Designing a minibinder for a YdhG-like protein

The target is a YdhG-like domain-containing protein from Alphaproteobacteria.

Target sequence: MADLPTETLAVVQELSALIRAAHPGLVEGIKWNAPSFALDGTDLVTLGLQRDGTARLVLHRGAKAKDNSDFRFDDPDGLADWPAPDRGVVVIKNSTEMAAKAEPLVAMVRRWVGA

Starting binder: MSAEEIEELVERAVEYTRRIYERFKREAAENGRVSEEFALFLAVAGGDDENLEDWFRLNARFFVYYLLSLQQQ

The predicted pose of the binder on its target:
């Protein structure tokens, strides 16, 4: 049986470090068996997998999303897919893509958690 | 940690995710719509219905190995 790809775990570890660097107040915890980062008790970034075993980073605002119909967040680099105005999904397929996207991704996460 | 112990942790993680998914599915059926919380769960931990158990297991293995990697830091 094939094990979880070591490269995907490394990508998730790099994403975790990137998120922690975005804001010193972020606290890593667990949400639904997934690493999740909260600011002031609200989960804002959660890490996980795509079905194909590649890494994903989910930007969200939890239950507050339905109280904020005028919420706007710009993604000028097109880093994420946006199934909702306040829920973005970033997929990182491998270490090469992680390195290529690291700088704009950390900037995006900083804006997300600081907004 | 032995391979057997890892598989036991994976099985417990799968059971946890399955219970949550089944609860959300039941609630959606009762309410006639998918809640925003269920939609978030699907984005974070869920998968497609055809291969749901395989996906739960893949996600559970990732989670267990991720936690083990934190112990080595």
């Amino acid at each position: 049986m094939a094990d979880l790809p070591t490269e995907t775990l490394a990508v998730v570890q790099e994403l975790s470090a990137l998120i922690r660097a975005a804001h010193p107040g972020l606290v890593e915890g667990i949400k639904w068996n997934a690493p999740s980062f909260a600011l002031d008790g609200t989960d804002l970034v959660t890490l996980g997998l795509q079905r194909d075993g590649t890494a994903r980073l989910v930007l969200h605002r939890g239950a507050k999303a339905k109280d904020n119909s005028d919420f706007r967040f710009d993604d000028p680099d097109g880093l994420a897919d946006w199934p909702a105005p306040d829920r973005g999904v970033v997929v990182i397929k491998n270490s090469t893509e992680m390195a290529a996207k690291a700088e704009p991704l950390v900037a995006m996460v900083r804006r997300w958690v600081g907004a | 940690m032995s391979a057997e112990e890892i598989e036991e942790l994976v099985e417990r993680a799968v059971e946890y995710t399955r219970r949550i998914y089944e609860r959300f599915k039941r609630e959606a059926a009762e309410n006639g719509r998918v809640s925003e919380e269920f939609a978030l769960f699907l984005a974070v931990a869920g998968g497609d219905d055809e291969n749901l158990e395989d996906w739960f297991r893949l996600n559970a293995r990732f989670f267990v190995y991720y936690l083990l990697s934190l112990q080595q830091q």

All structures and effects here are computed, not measured, and real binding may differ.

1. Problem: Is E36M+L58I+F63H+Y66L likely to gain or lose affinity over the starting binder? Solution: Likely to lose it. No reliable pose emerges. In the starting binder's helix 3, F63 rests against target I30, N33 and A34, while Y66 lies on a hydrophobic patch and hydrogen-bonds to target S16 and E28. Replacing these rings probably costs more than changing the peripheral E36 and L58.

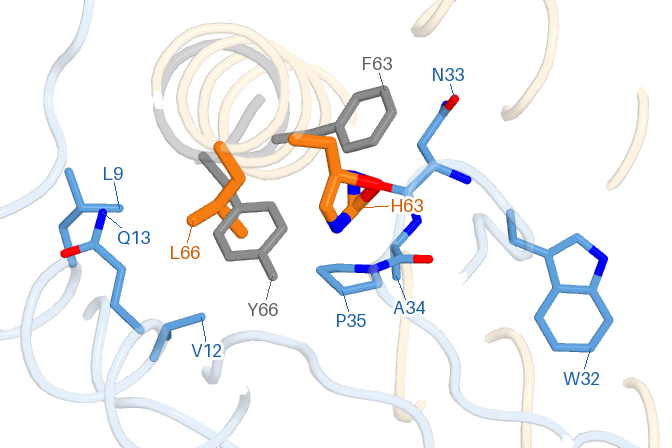
Binder edits Y66L+F63H near target V12, N33 and P35, with old side chains gray, new ones orange and target residues blue. Throughout, dashed lines are the polar contacts of just the one model drawn; a bond that most other predictions lack is treated as absent in the text.

2. Problem: Does E36Q+F41Y, in helix 2, make a better binder? Solution: No, it is predicted to be no different. Q36 reaches target A65, and Y41 meets target W32 as phenylalanine does, suggesting that either ring serves.

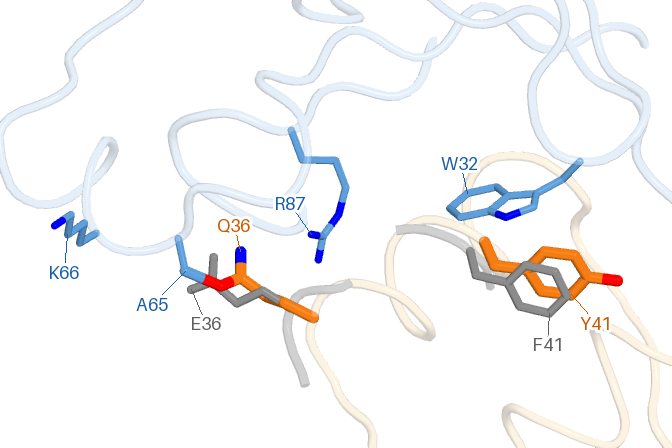
E36Q+F41Y near target W32 and A65.

3. Problem: Is A39K+A43S, also in helix 2, worse at binding than the current lead? Solution: No, the predictions are comparable. K39, like alanine, only grazes target R87. S43 keeps the backbone hydrogen bond to target R56 and adds a hydrogen bond to target R87, without evident benefit.

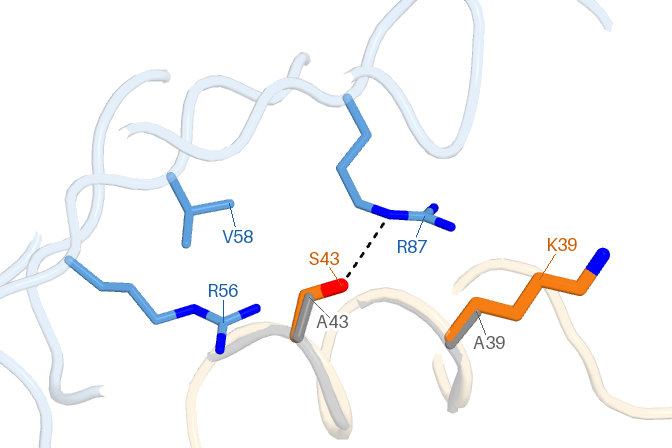
A43S+A39K near target R56 and R87.

4. Problem: Would F24W+R61L be a stronger or a weaker candidate? Solution: Weaker, by prediction. In helix 3, L61 gains contact with target D3 and L4. In helix 1, W24 still meets target W32, but binder Y16 loses it, perhaps through crowding by the larger ring.

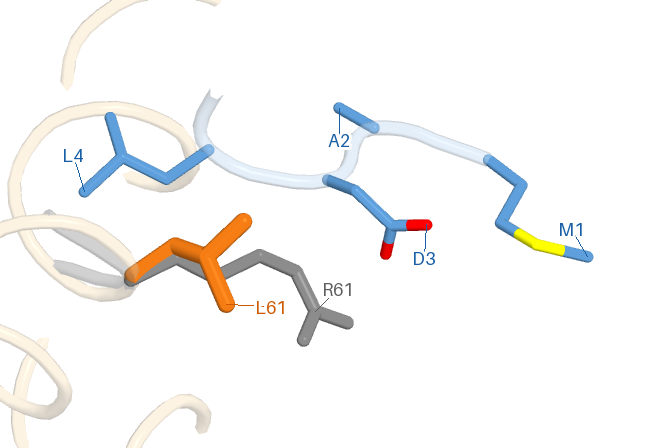
R61L near target D3 and L4.

5. Problem: Might A39K+A43S+N59M+S69A be expected to bind more poorly? Solution: No; it should bind better, and becomes the current lead. The first two edits are neutral on their own, which points toward the helix 3 pair. M59 settles against target G48 and L49, where asparagine makes little contact, while A69 gives up a hydrogen bond to target Q13. Methionine's added nonpolar contact is a plausible explanation.

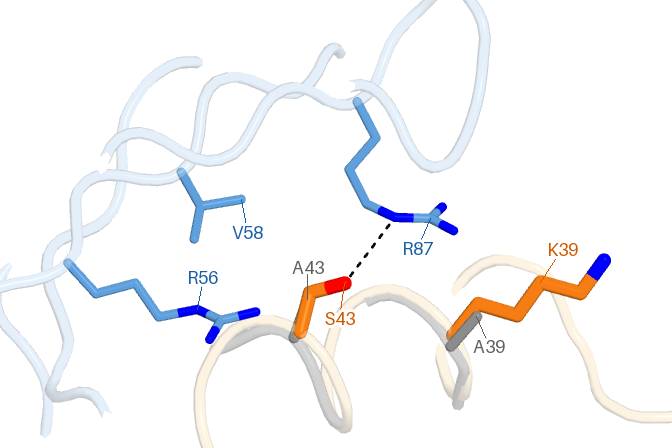
A43S+A39K near target R56, V58 and R87.

6. Problem: What verdict would you give E36L+D48N+F62W+L67I? Solution: Unfavourable; predicted binding goes down. L36 reaches target A65, and loop residue N48 hydrogen-bonds to target R51. In helix 3, however, I67 draws back from target I30, and W62 trades target L4, T8 and L9 for P35. Tryptophan may fit this hydrophobic patch poorly.

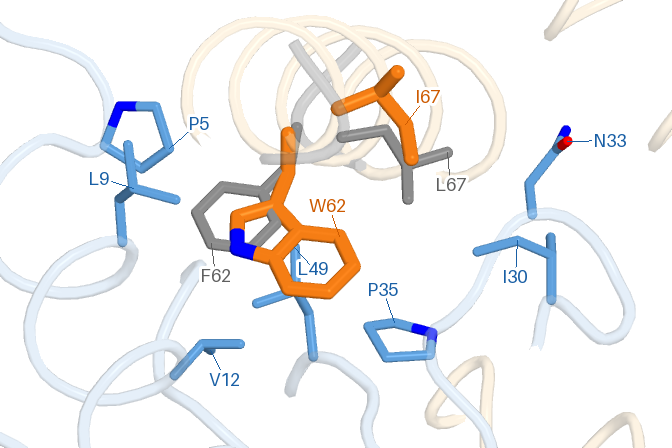
F62W+L67I near target L9, I30 and P35.

7. Problem: Assess whether I20E+F62L is likely to gain or lose affinity. Solution: Likely neither, so the lead stays. In helix 1, E20 keeps its contact with target W32 and adds a hydrogen bond to it. The smaller L62 lets go of target L4 and V12. A gain and a loss may be cancelling.

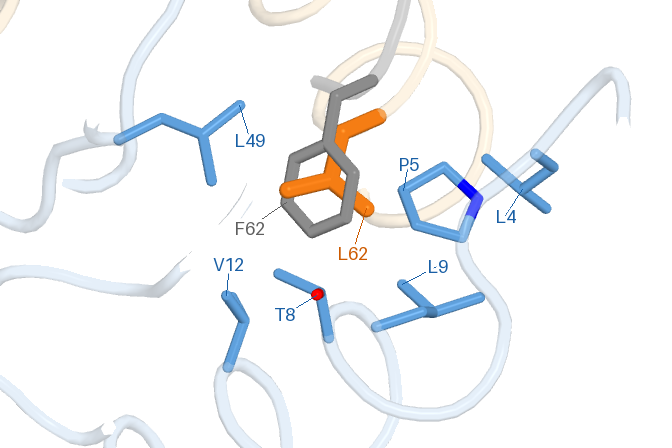
F62L near target L4, V12 and L49.

8. Problem: Does L40F+F41M+N51L+F63L improve the binder? Solution: No, it is predicted to be worse. In helix 2, F40 leaves target W32 for neighbours including K31, though M41 holds on. Loop residue L51 makes a backbone hydrogen bond to target R51, while L63 abandons target A34, P35 and L49. With so much rearranged, no single edit can be blamed.

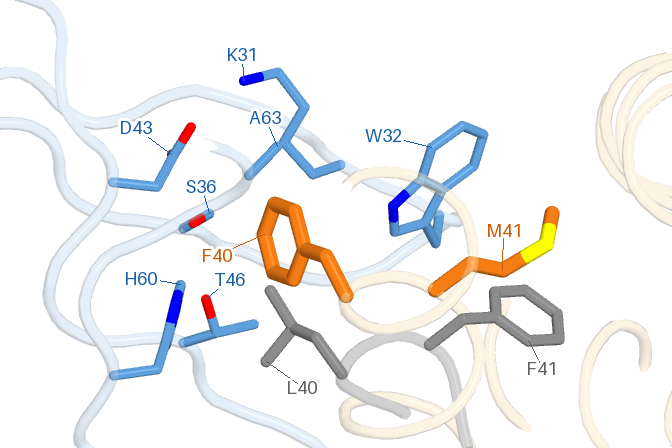
L40F+F41M near target K31, W32 and H60.

9. Problem: Is K39F worse at binding than the current lead? Solution: Yes, it is predicted to be worse. The ring lies against target R87, which lysine only brushes, and binder S43 loses its hydrogen bond to that arginine. A bulky hydrophobic group may suit this charged edge poorly.

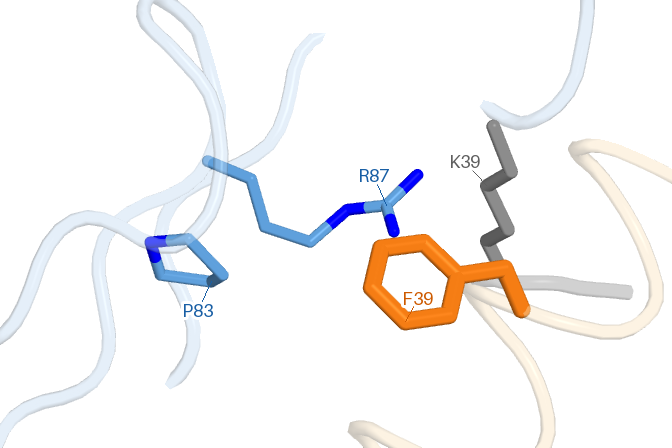
K39F near target P83 and R87.

10. Problem: Would E37D+F41M be a stronger or a weaker candidate? Solution: Weaker, the prediction suggests. Both helix 2 positions still touch target W32, but binder V44 loses target W32 and V58. The shorter acid and the missing ring may enclose the tryptophan less snugly.

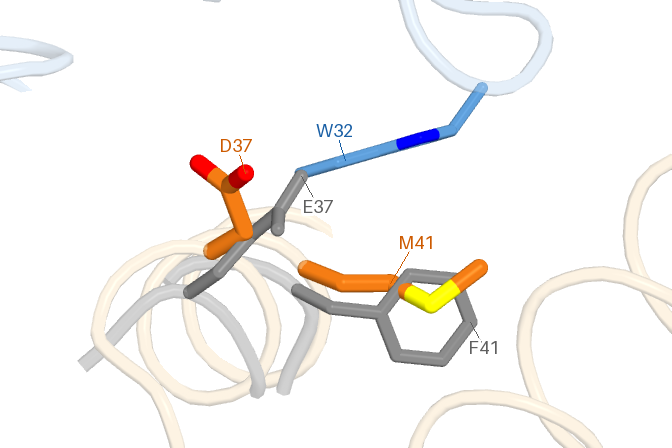
E37D+F41M beside target W32.

11. Problem: Might N51Q+L58V be expected to bind more poorly? Solution: No; binding should be similar. Q51, like asparagine, only skims target R51, and V58 in helix 3 gives up contacts that are already faint. Neither position seems to bear much load here.

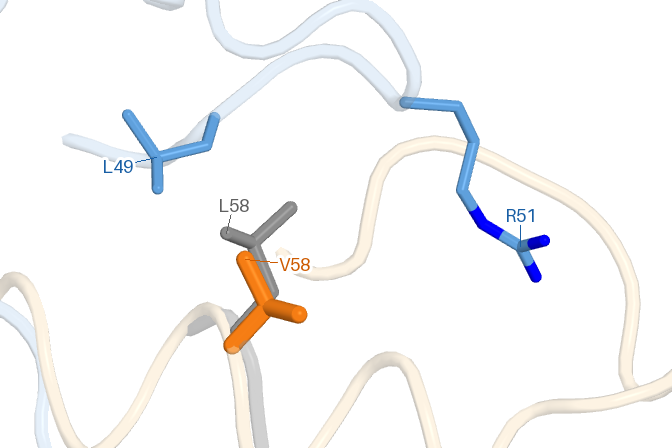
L58V near target L49 and R51.

12. Problem: What is your verdict on V44Y? Solution: Unfavourable; modelled binding falls. From helix 2, valine nestles against target W32, T46 and V58. Tyrosine swaps target V58 for A34, and binder F62 loses target T8 and L9. The ring is probably too large, shifting the binder's seating.

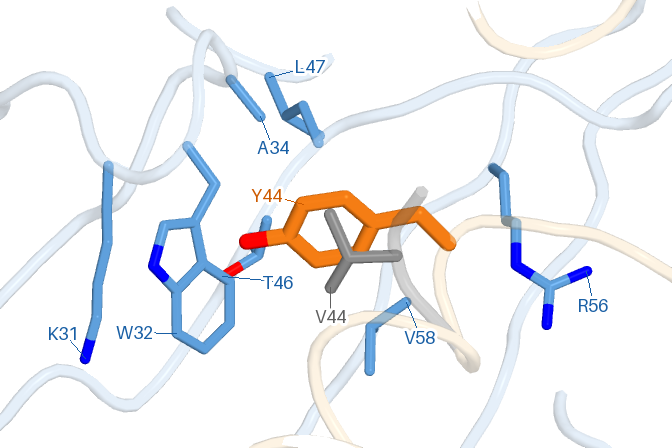
V44Y near target W32, T46 and V58.

13. Problem: Is I20E+V44I likely to gain or lose affinity? Solution: Likely to gain, and it becomes the current lead. E20 again hydrogen-bonds to target W32, presumably at its ring NH. I44 keeps valine's partners and may fill the space better with its extra carbon. Binder Y16 and T17 lose target N33, yet the pair prevails; neither edit is tested alone.

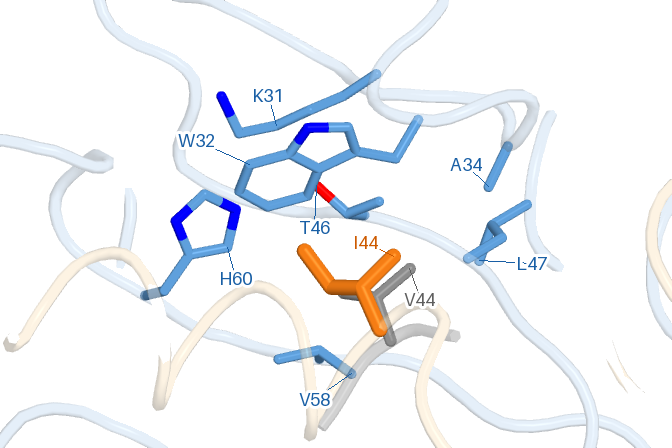
V44I near target W32, T46 and V58.

14. Problem: Does F41L make a better binder? Solution: No, a worse one is predicted. Leucine still touches target W32, but the hydrogen bonds from binder E20 to target W32 and binder S43 to target R87 disappear. Together with the tyrosine and methionine candidates, this suggests that position 41 needs an aromatic ring.

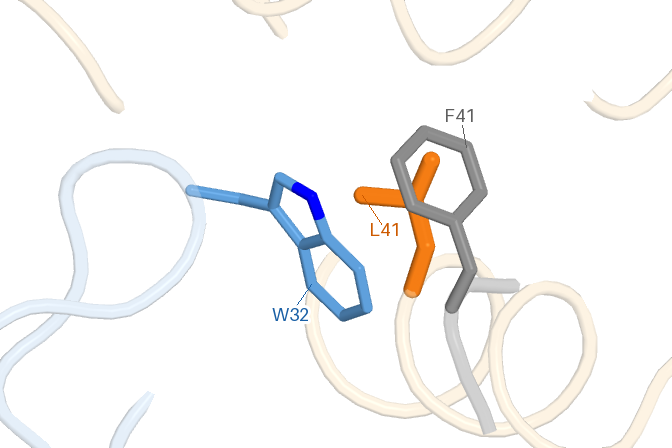
F41L beside target W32.

15. Problem: Does F63E bind worse than the current lead? Solution: Yes, according to the prediction. Glutamate hydrogen-bonds to target N33 but leaves target A34, P35, G48 and L49, and binder F62 loses target T8 and L9. A charge seems a poor substitute for a ring on this nonpolar surface.

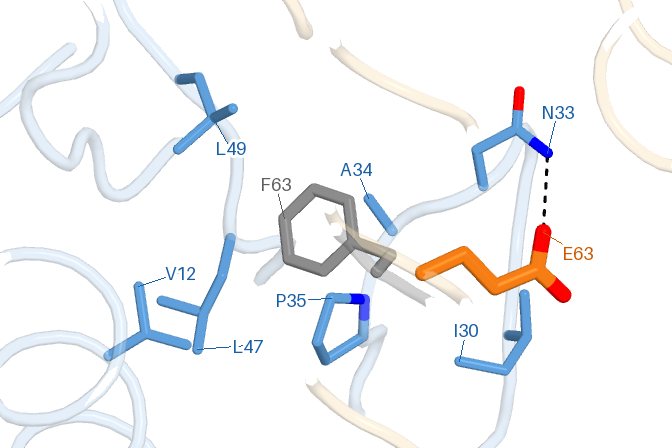
F63E near target N33, P35 and L49.

16. Problem: Would T17N, in helix 1, be a stronger or a weaker candidate? Solution: Stronger, by prediction, making it the current lead. Threonine only leans on target W32. Asparagine keeps that contact and hydrogen-bonds to both the backbone of target W32 and to target N33. Its amide, able to donate and accept, appears well matched to this loop.

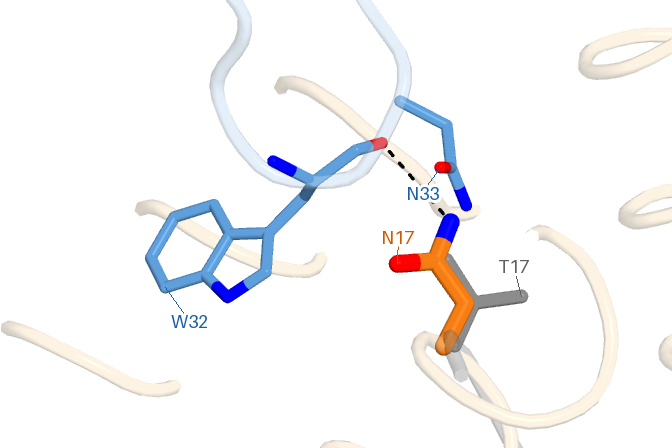
T17N beside target W32 and N33.

17. Problem: Might K39Q+I44L be expected to bind more poorly? Solution: Yes, poorer binding is expected. Q39 hydrogen-bonds to target R87, and L44 keeps isoleucine's partners while adding a backbone hydrogen bond to target Q50. Binder A13 and L58 lose packing on target N33 and M1, respectively, but the contacts do not clearly explain the decline.

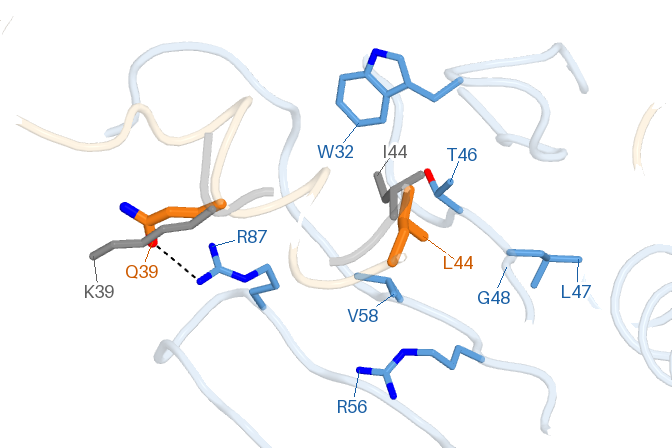
I44L+K39Q near target W32, V58 and R87.

18. Problem: What verdict would you give Y65K+L67Q, in helix 3? Solution: Favourable; predicted binding rises, and both edits are kept. K65 lies against target L9, where tyrosine makes no lasting contact. Q67, like leucine, stays at the fringe near target I30, and binder D49 gains a salt bridge to target R51. Polar side chains may suit this rim, though the two edits cannot be separated.

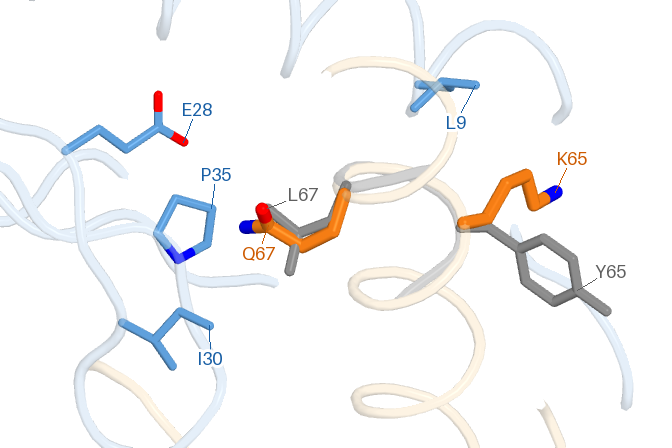
L67Q+Y65K near target L9, E28 and I30.

The best design carries T17N+I20E+A39K+A43S+V44I+N59M+Y65K+L67Q+S69A. It has a confidently modelled interface and is predicted to bind far better than the starting binder.

Final binder: MSAEEIEELVERAVEYNRREYERFKREAAENGRVSEEFKLFLSIAGGDDENLEDWFRLMARFFVKYQLALQQQ

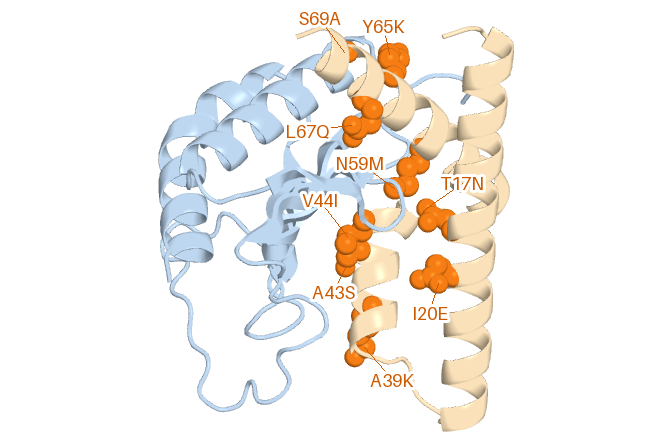
The final complex, with the target pale blue, the binder pale orange and side chains that differ from the start as orange spheres.

What does this target want? The predictions favor enclosing target W32 with binder Y16, F24, E37 and L40, an aromatic ring at 41 and a compact, branched residue such as isoleucine at 44. Binder N17 and E20 supply hydrogen bonds to that same loop.

Along helix 3, the predictions favor M59, F62 and F63 against the largely nonpolar surface around target L9, V12, A34, P35 and L49, with binder Y66 both packing and hydrogen-bonding to target S16 and E28. The edges suit polar residues: binder K65 and Q67, and the acids E36, D48 and D49, which pair with target R87, R56 and R51, respectively.

The predictions argue against a large ring at binder position 39 or 44, losing the ring at 41, and a charge at 63. An extra hydrogen bond is not expected to pay for lost packing.